# Mutations in a minibinder against the gliding motility lipoprotein GldH

Target, GldH: MNKLVAFFLLSVMFVSCESNTVFSETQSMEDYWGAGEVVEFKLPQMDSLKNYNLFLNIRNTNDYKFNNIFLIVSMNFPHGKTVTDTLEYRMANPDGSWMGQGIGDIKENKLWYKEHVQFFEEGNYTVDIAQAMRNNGAVEGVTKLEGITDVGFSVEEAVKQ

Starting minibinder, 91 residues: EPQRPRVITPEFVDDLEDVADDFDGDLGNPAEALDAIAAVLAKHGYRLYDDEDDDDGYDEQSILSALQQFQSEGNIDELIRFLLSFKLVRA

Structure prediction before any mutation:
């Protein structure tokens, strides 16, 4: 077998995705992400004996005007418990280039939300995601956040430690 | 490797509430109020950008107004969102 063909085949094997993803959904924003606009994901029944890694997926274009993003993320438990986190992520490097991946105008950001989570309660969990952006020095929130095209949530099985 | 968040903790919220309680209804000591806010921010990994040559620096009057608004309305979430809207400088 020719060395170039063997190297290509080996490279494909190493990037081959045996997906450990058990949930992945994305919702498209129409024109902007409004203040108070909550993006909700309903999770399927999870295996209570497994550990999971939870991610947020954010797609942006060059219309996004900030170097970072603040998100309020609420996990709603089947029996009424809610856990709310306020999270900050960088969207751009110090030189202004986007940290997200992509060849075209849209950059994909895969962001850690929580690591090694167990879903102990039976029933359906839901996740609510809202933006909490402010203009620099402004008291009022950004009512129409432009440049975010998609908001997603994904769940992967974690490797047992 | 996916990026990890900076998390806003209950301790951060509690520390900001303590500042507001210390200055409840009386900002006659604005310099002390600003120092207390800066100390809480620093404790939790934030530092307000204060570059003399850059117009994106923080505005003291806006910070004091936000603190007064919180004291009158009691909405800690709005105060937190406002303070975190400023440009951050990593130590």
């Amino acid at each position: 077998m020719n060395k170039l063909v063997a190297f290509f085949l080996l490279s494909v094997m190493f990037v081959s995705c045996e997906s450990n993803t058990v949930f992945s959904e994305t919702q498209s924003m129409e024109d902007y992400w409004g203040a108070g606009e909550v993006v909700e994901f309903k999770l399927p029944q999870m295996d209570s004996l497994k550990n999971y890694n939870l991610f947020l997926n954010i797609r942006n274009t060059n219309d996004y005007k900030f170097n970072n993003i603040f998100l309020i993320v609420s996990m709603n438990f089947p029996h009424g418990k809610t856990v709310t986190d306020t999270l900050e992520y960088r969207m751009a490097n110090p030189d202004g280039s986007w940290m997200g991946q992509g060849i075209g105008d849209i950059k994909e950001n895969k962001l850690w939300y929580k690591e090694h989570v167990q879903f102990f309660e039976e029933g359906n969990y839901t996740v609510d995601i809202a933006q909490a952006m402010r203009n620099n020095g402004a008291v009022e929130g950004v009512t129409k956040l432009e440049g975010i095209t998609d908001v997603g949530f994904s769940v992967e099985e974690a490797v047992k430690q | 490797e996916p990026q990890r968040p900076r998390v806003i903790t209950p301790e951060f919220v509690d520390d900001l509430e303590d500042v507001a309680d210390d200055f409840d209804g009386d900002l006659g000591n604005p310099a002390e109020a600003l120092d207390a806010i800066a100390a809480v921010l620093a404790k939790h990994g934030y530092r307000l950008y204060d570059d003399e040559d850059d117009d994106d620096g923080y505005d003291e009057q806006s910070i004091l107004s936000a603190l007064q608004q919180f004291q009158s309305e009691g909405n800690i979430d709005e105060l937190i969102r406002f303070l975190l809207s400023f440009k951050l400088v990593r130590a």

The site on GldH combined strands and loops. The strands carried F70, the T86–R90 stretch and K110–W112, while the loops included K65–N67, G96–M99 and A132–V139. All structures and outcomes below were computed, and none was checked by experiment.

Each mutant was made from, and compared with, the current lead. At first this was the starting design, which could not be placed reliably on the target, so its residues had no assignable contacts. Residues belong to the binder unless marked as the target's.

## R4L/V7Q/K87L

Two basic loop residues became leucine, and a loop valine became glutamine. Carrying R4L/V7Q/K87L, the binder was predicted to attach less firmly. Its position stayed uncertain, leaving no contacts to explain the decline.

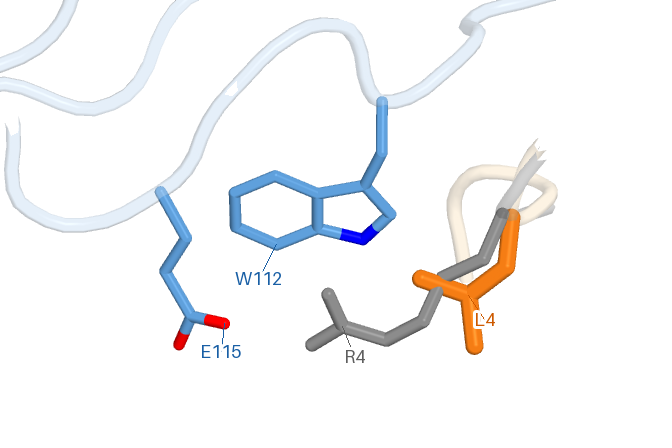
R4L near target W112 and E115, with the old side chain gray, the new one orange and target residues blue. Only one of the repeated predictions is pictured each time, with dashes for its possible hydrogen bonds; some don't hold up in repeat predictions, and the text doesn't count them.

## E78Q/L88F

E78Q removed a charge from helix 4, and L88F made a loop residue aromatic. In short, the prediction was for likely no change in binding. Q78 grazed target R134 and V139, while F88 found no lasting partner, so neither seemed to offer an anchor. The mutations were not kept.

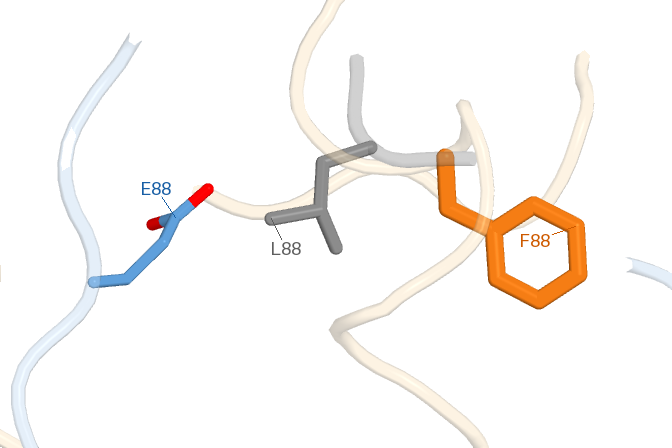
L88F shown with target E88.

## P2M/I8M

Flexible methionines replaced a proline and a branched isoleucine in the N-terminal loop. The predicted binding outlook was negative. Added flexibility may have been a cost, but no dependable model of the complex emerged to support that reading.

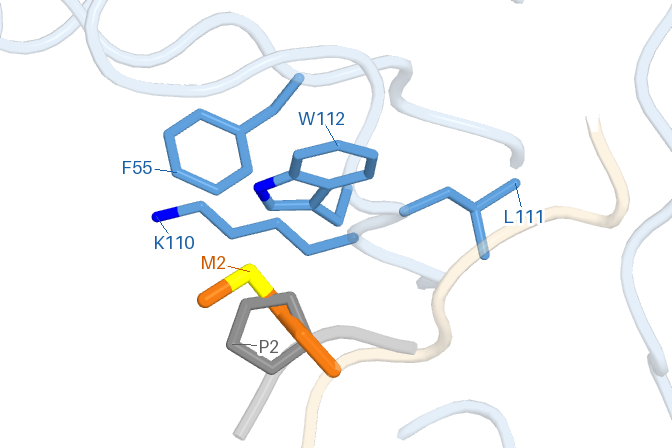
P2M shown with target F55, K110, L111 and W112.

## R4A/P5V

These mutations removed a charge and a backbone-constraining proline from the same loop. With R4A/P5V, the binder was expected to hold the target less firmly. It again had no settled placement, and the cause remained unclear.

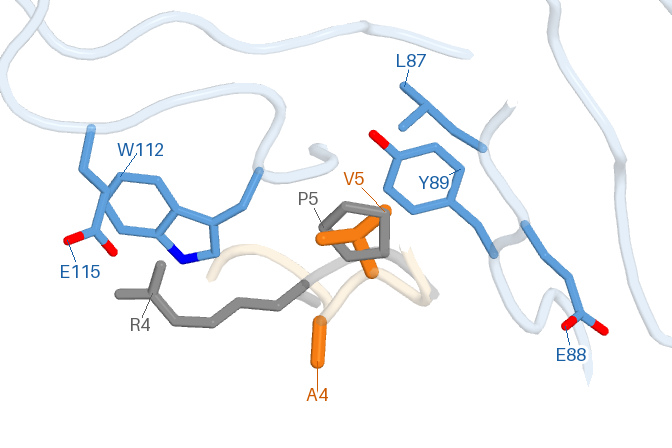
P5V and R4A shown with target L87, E88, Y89, W112 and E115.

## P5D/Y46Q/F82R/S85K

Loop residues P5 and Y46 became aspartate and glutamine, and helix 4 gained positive charges at positions 82 and 85. The computed verdict was likely worse binding. The loss of three ring side chains may have weakened packing, although the complex was too uncertain to tell.

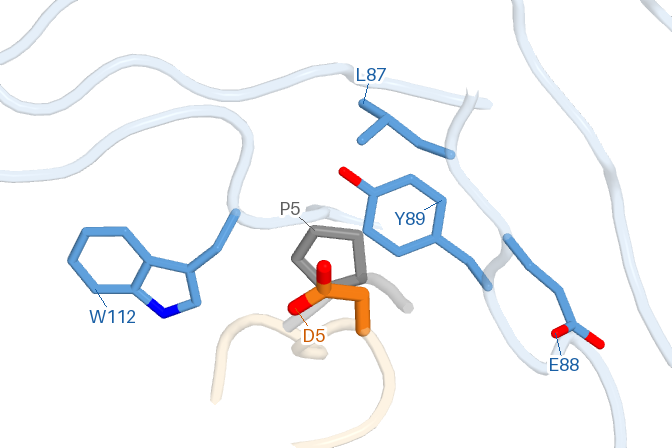
P5D shown with target L87, E88, Y89 and W112.

## R4I/I8E/F82I/F86Y

The N-terminal loop gained a hydrophobic residue at position 4 and an acid at 8, helix 4 lost an aromatic ring, and loop residue 86 gained a hydroxyl. The modelled outlook for binding was negative. No trustworthy interface formed from which to infer a reason.

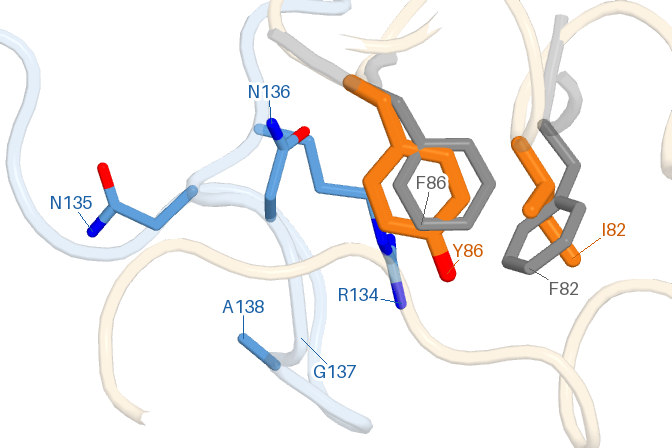
F86Y and F82I shown with target R134–A138, with the old binder laid onto the new pose.

## Q69H/E78T/S85V

Histidine entered helix 3, and two β-branched residues entered helix 4. Carrying these, the binder was predicted to attach about as firmly as the current lead. T78 rested against target V139 and V85 against target F70 and R134, while H69 made no persistent contact. These contacts brought no evident benefit, and the starting design remained the current lead.

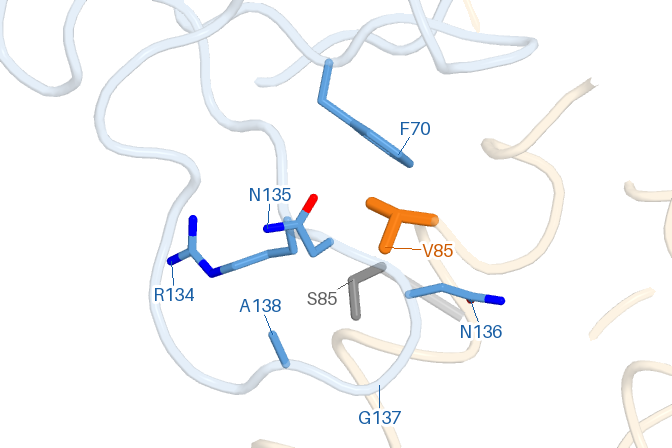
S85V shown with target F70 and R134–A138.

## R81I/F86K/K87R

R81I replaced a charge on helix 4 with a hydrophobic side chain, while F86K and K87R altered the loop that followed. The short version was a prediction of much better binding, and this mutant became the current lead.

The binder now had a defined position. I81 nestled against target F70, T86 and A132. R87 lay against target F66 and hydrogen-bonded to target N135, while K86 only skimmed target K65–N68. Isoleucine plausibly suited the largely nonpolar patch better than arginine, which is costly to bury, but no mutation was tested alone.

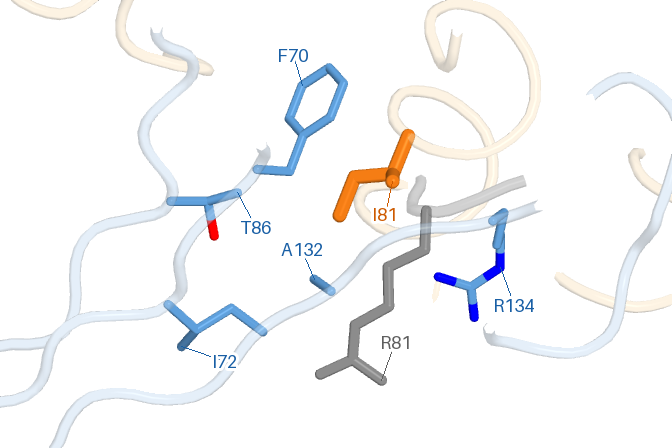
R81I shown with target F70, I72, T86, A132 and R134.

## Q3G/E78Q/K86E/L88V

In the current lead, Q3 contacted target Y89 and R90 and shared a backbone hydrogen bond with target W112. E78 formed a salt bridge with target R134, and K86 brushed target K65–N68. L88 lay against target K65–N67 and W98, with a backbone hydrogen bond to that lysine. The predicted outlook for Q3G/E78Q/K86E/L88V was negative.

G3 kept only the backbone bond, Q78 exchanged the salt bridge for a hydrogen bond, and V88 no longer reached target W98. V7 also lost target L87, and I8 lost target F70 and T86. These losses apparently outweighed the gains, which included a salt bridge from E86 to target R90 and hydrogen bonds to target N67 and N68.

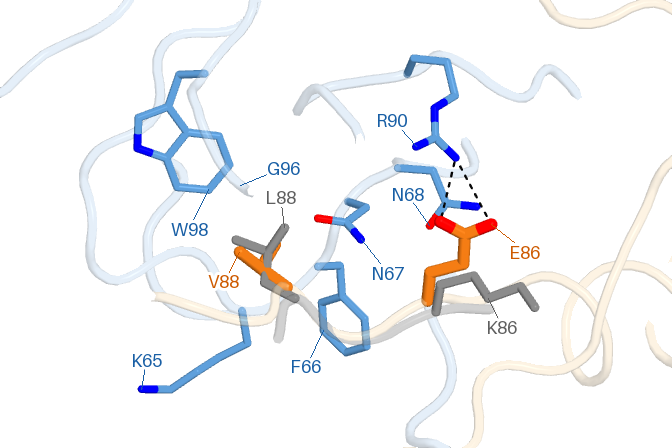
L88V and K86E shown with target K65–N68, R90, G96 and W98.

## R4E/L88N

R4 rested on target W112 and formed a salt bridge with target E115, while L88 lay along target K65–N67 and W98. With the charge reversed at position 4 and an amide at 88, the binder was predicted to attach more firmly, and it became the current lead.

E4 gave up the salt bridge but stayed against target W112. N88 contacted target F66, made a backbone hydrogen bond with target N67 and hydrogen-bonded to the backbone of target R134. Q3 traded its packing against target Y89 and R90 for target M99 and L111, adding a backbone bond to target K110. Asparagine's link between two target loops may have helped, as may the shift of the N-terminal segment; the two could not be separated.

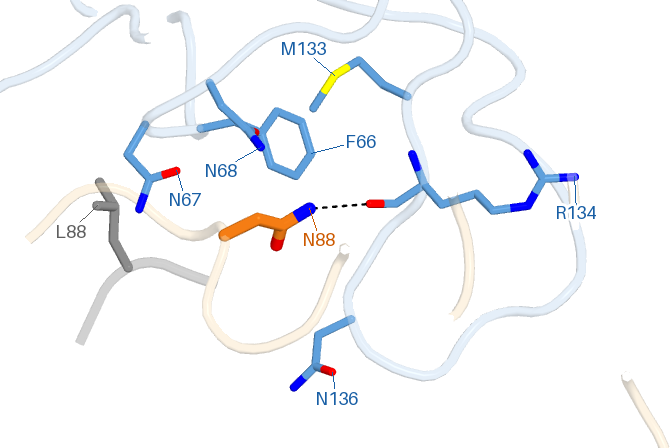
L88N shown with target F66–N68, M133, R134 and N136, with the old binder laid onto the new pose.

## P2E/R6N/I81M/R90V

P2 sat against target F55, K110 and W112, R6 paired its backbone with target E88, and I81 touched target F70. R90 lay across target F66, A92, G96 and W98, hydrogen-bonding to the backbones of target K65 and G96. In brief, the four mutations were predicted to make binding much worse.

The binder could no longer be placed with confidence. A charge at position 2 probably suited the aromatic surface poorly, and valine lacked arginine's reach and hydrogen-bonding side chain, but any of the four could have contributed.

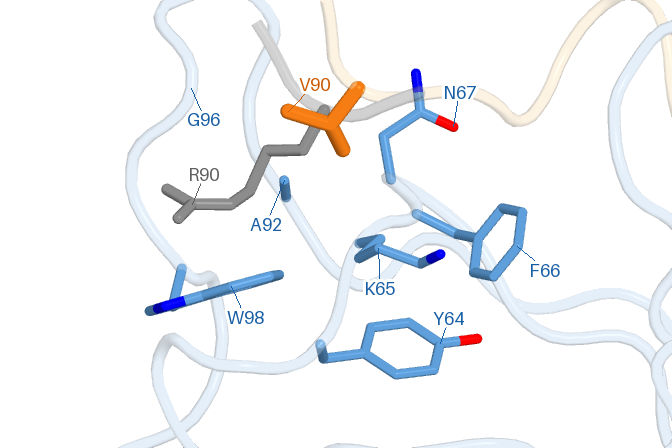
R90V shown with target Y64–N67, A92, G96 and W98.

## D77M/R87T/N88Y/V89S

D77 on helix 4 had no regular partner. R87 and N88 made backbone hydrogen bonds to target N67, N88 also bonded to target R134, and V89 lightly touched target K65–N67. The computed binding outlook for this mutant was strongly negative.

M77 reached target T86 and T87 met target F66 and N68, but Y88 and S89 made only glancing contact, and the hydrogen bonds were gone. I8 and I81 left target F70, and the binder's own F70 left target V139. Tyrosine may have been too bulky for the space between the target loops.

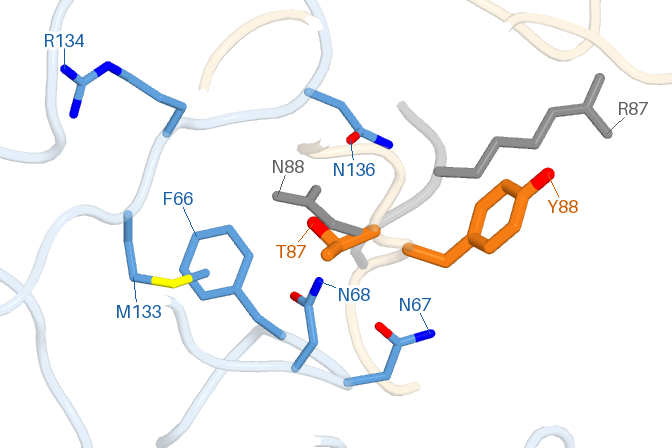
N88Y and R87T shown with target F66–N68, M133, R134 and N136.

## S85I/A91Q

S85 on helix 4 rested against target R134, and the terminal A91 skimmed target P94–G96. Carrying S85I/A91Q, the binder was expected to attach far less firmly.

I85 contacted target F66, F70, M133 and R134, while Q91 stayed peripheral. However, I8 lost target F70, Y58 lost target G137, and binder F70 lost target V139. Isoleucine may have propped the surfaces apart, gaining local packing at the expense of the wider fit. The smaller valine had appeared in a neutral mutant, though on a different background.

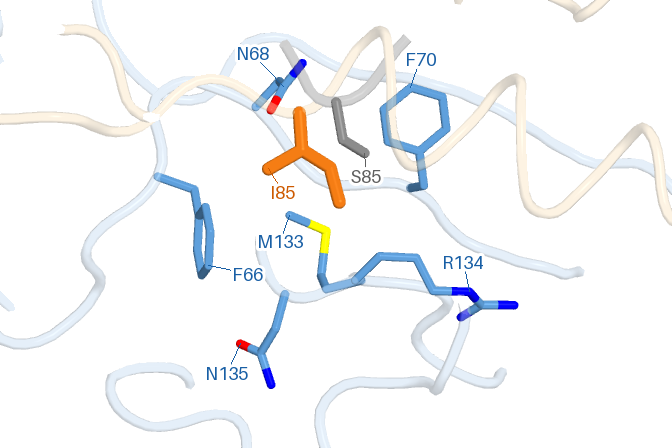
S85I shown with target F66, N68, F70 and M133–N135.

## R6A/Y58R/K86R/A91M

R6 paired its backbone with target E88, and loop residue Y58 lay against target N136 and G137. K86 and A91 only brushed target N136 and P94–G96, respectively. The prediction came down to much worse binding.

A6 kept the backbone bond, but R58 made no lasting contact, and R86 and M91 remained marginal. P5 lost target L87 and W112, and V7 lost target L87. Removal of the flat tyrosine ring and loosening of the N-terminal segment were both plausible causes.

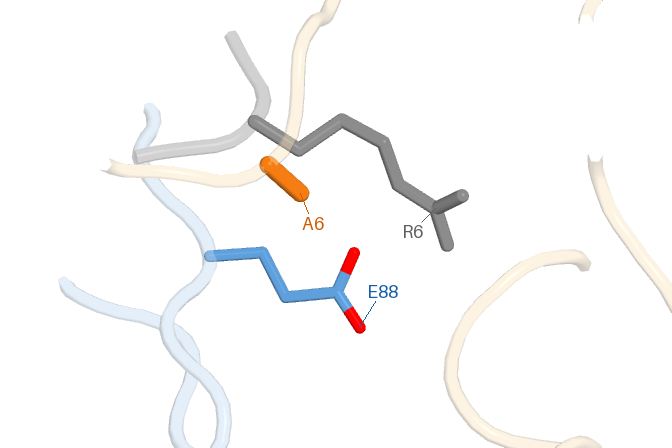
R6A shown with target E88.

## Y46R/Q69K/N75D/F82Y

Loop residue Y46 grazed target E88, Q69 on helix 3 grazed target V139, and N75 had no steady partner. F82 on helix 4 covered target G137–V139. The predicted outlook for Y46R/Q69K/N75D/F82Y was positive, making it the current lead.

R46 formed a salt bridge with target E88, and K69 settled against target V139. Y82 preserved the phenylalanine's contacts, while D75 stayed off the interface. R87 gained a backbone hydrogen bond to target N136, and S85 lost contact with target R134. The new charge pair and closer packing probably helped, although neither was isolated.

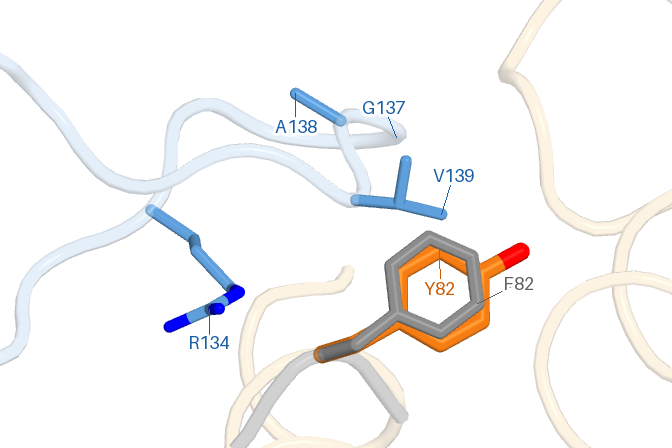
F82Y shown with target R134, G137, A138 and V139.

## The final design and what GldH favors

The last mutant was the best overall, carrying R4E/Y46R/Q69K/N75D/R81I/F82Y/F86K/K87R/L88N. It had a confidently modelled interface and was predicted to bind far better than the starting design.

Final sequence: EPQEPRVITPEFVDDLEDVADDFDGDLGNPAEALDAIAAVLAKHGRRLYDDEDDDDGYDEQSILSALQKFQSEGDIDELIIYLLSKRNVRA

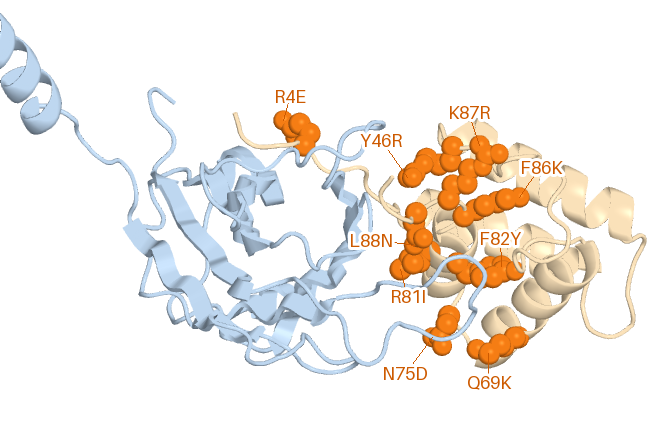
The final complex, with the target pale blue, the binder pale orange and side chains that differ from the start as orange spheres.

Because mutations came in groups, the preferences at single positions remain inferences. The predictions favor an extended N-terminal segment, positions 2–8, whose backbone pairs with target T86, E88, K110 and W112. Prolines at 2 and 5 suit target W112, glutamine at 3 adds packing and a hydrogen bond, and valine at 7 meets target L87.

They also favor aliphatic side chains at 8, 81 and 84 around target F70, and aromatic rings at 58, 70 and 82 along target N136–V139, joined by lysine at 69. Complementary charges pair R46 with target E88 and E78 with target R134. At the C terminus, the backbone of 87 and a compact amide at 88 link the target's loops, while a long arginine at 90 reaches across target F66 and W98.

The predictions argue against bulky residues at 85 or 88, a charge at 2, and removal of the ring at 58 or the long side chain at 90. New local contacts did not compensate when the N-terminal segment or the packing around target F70 came loose.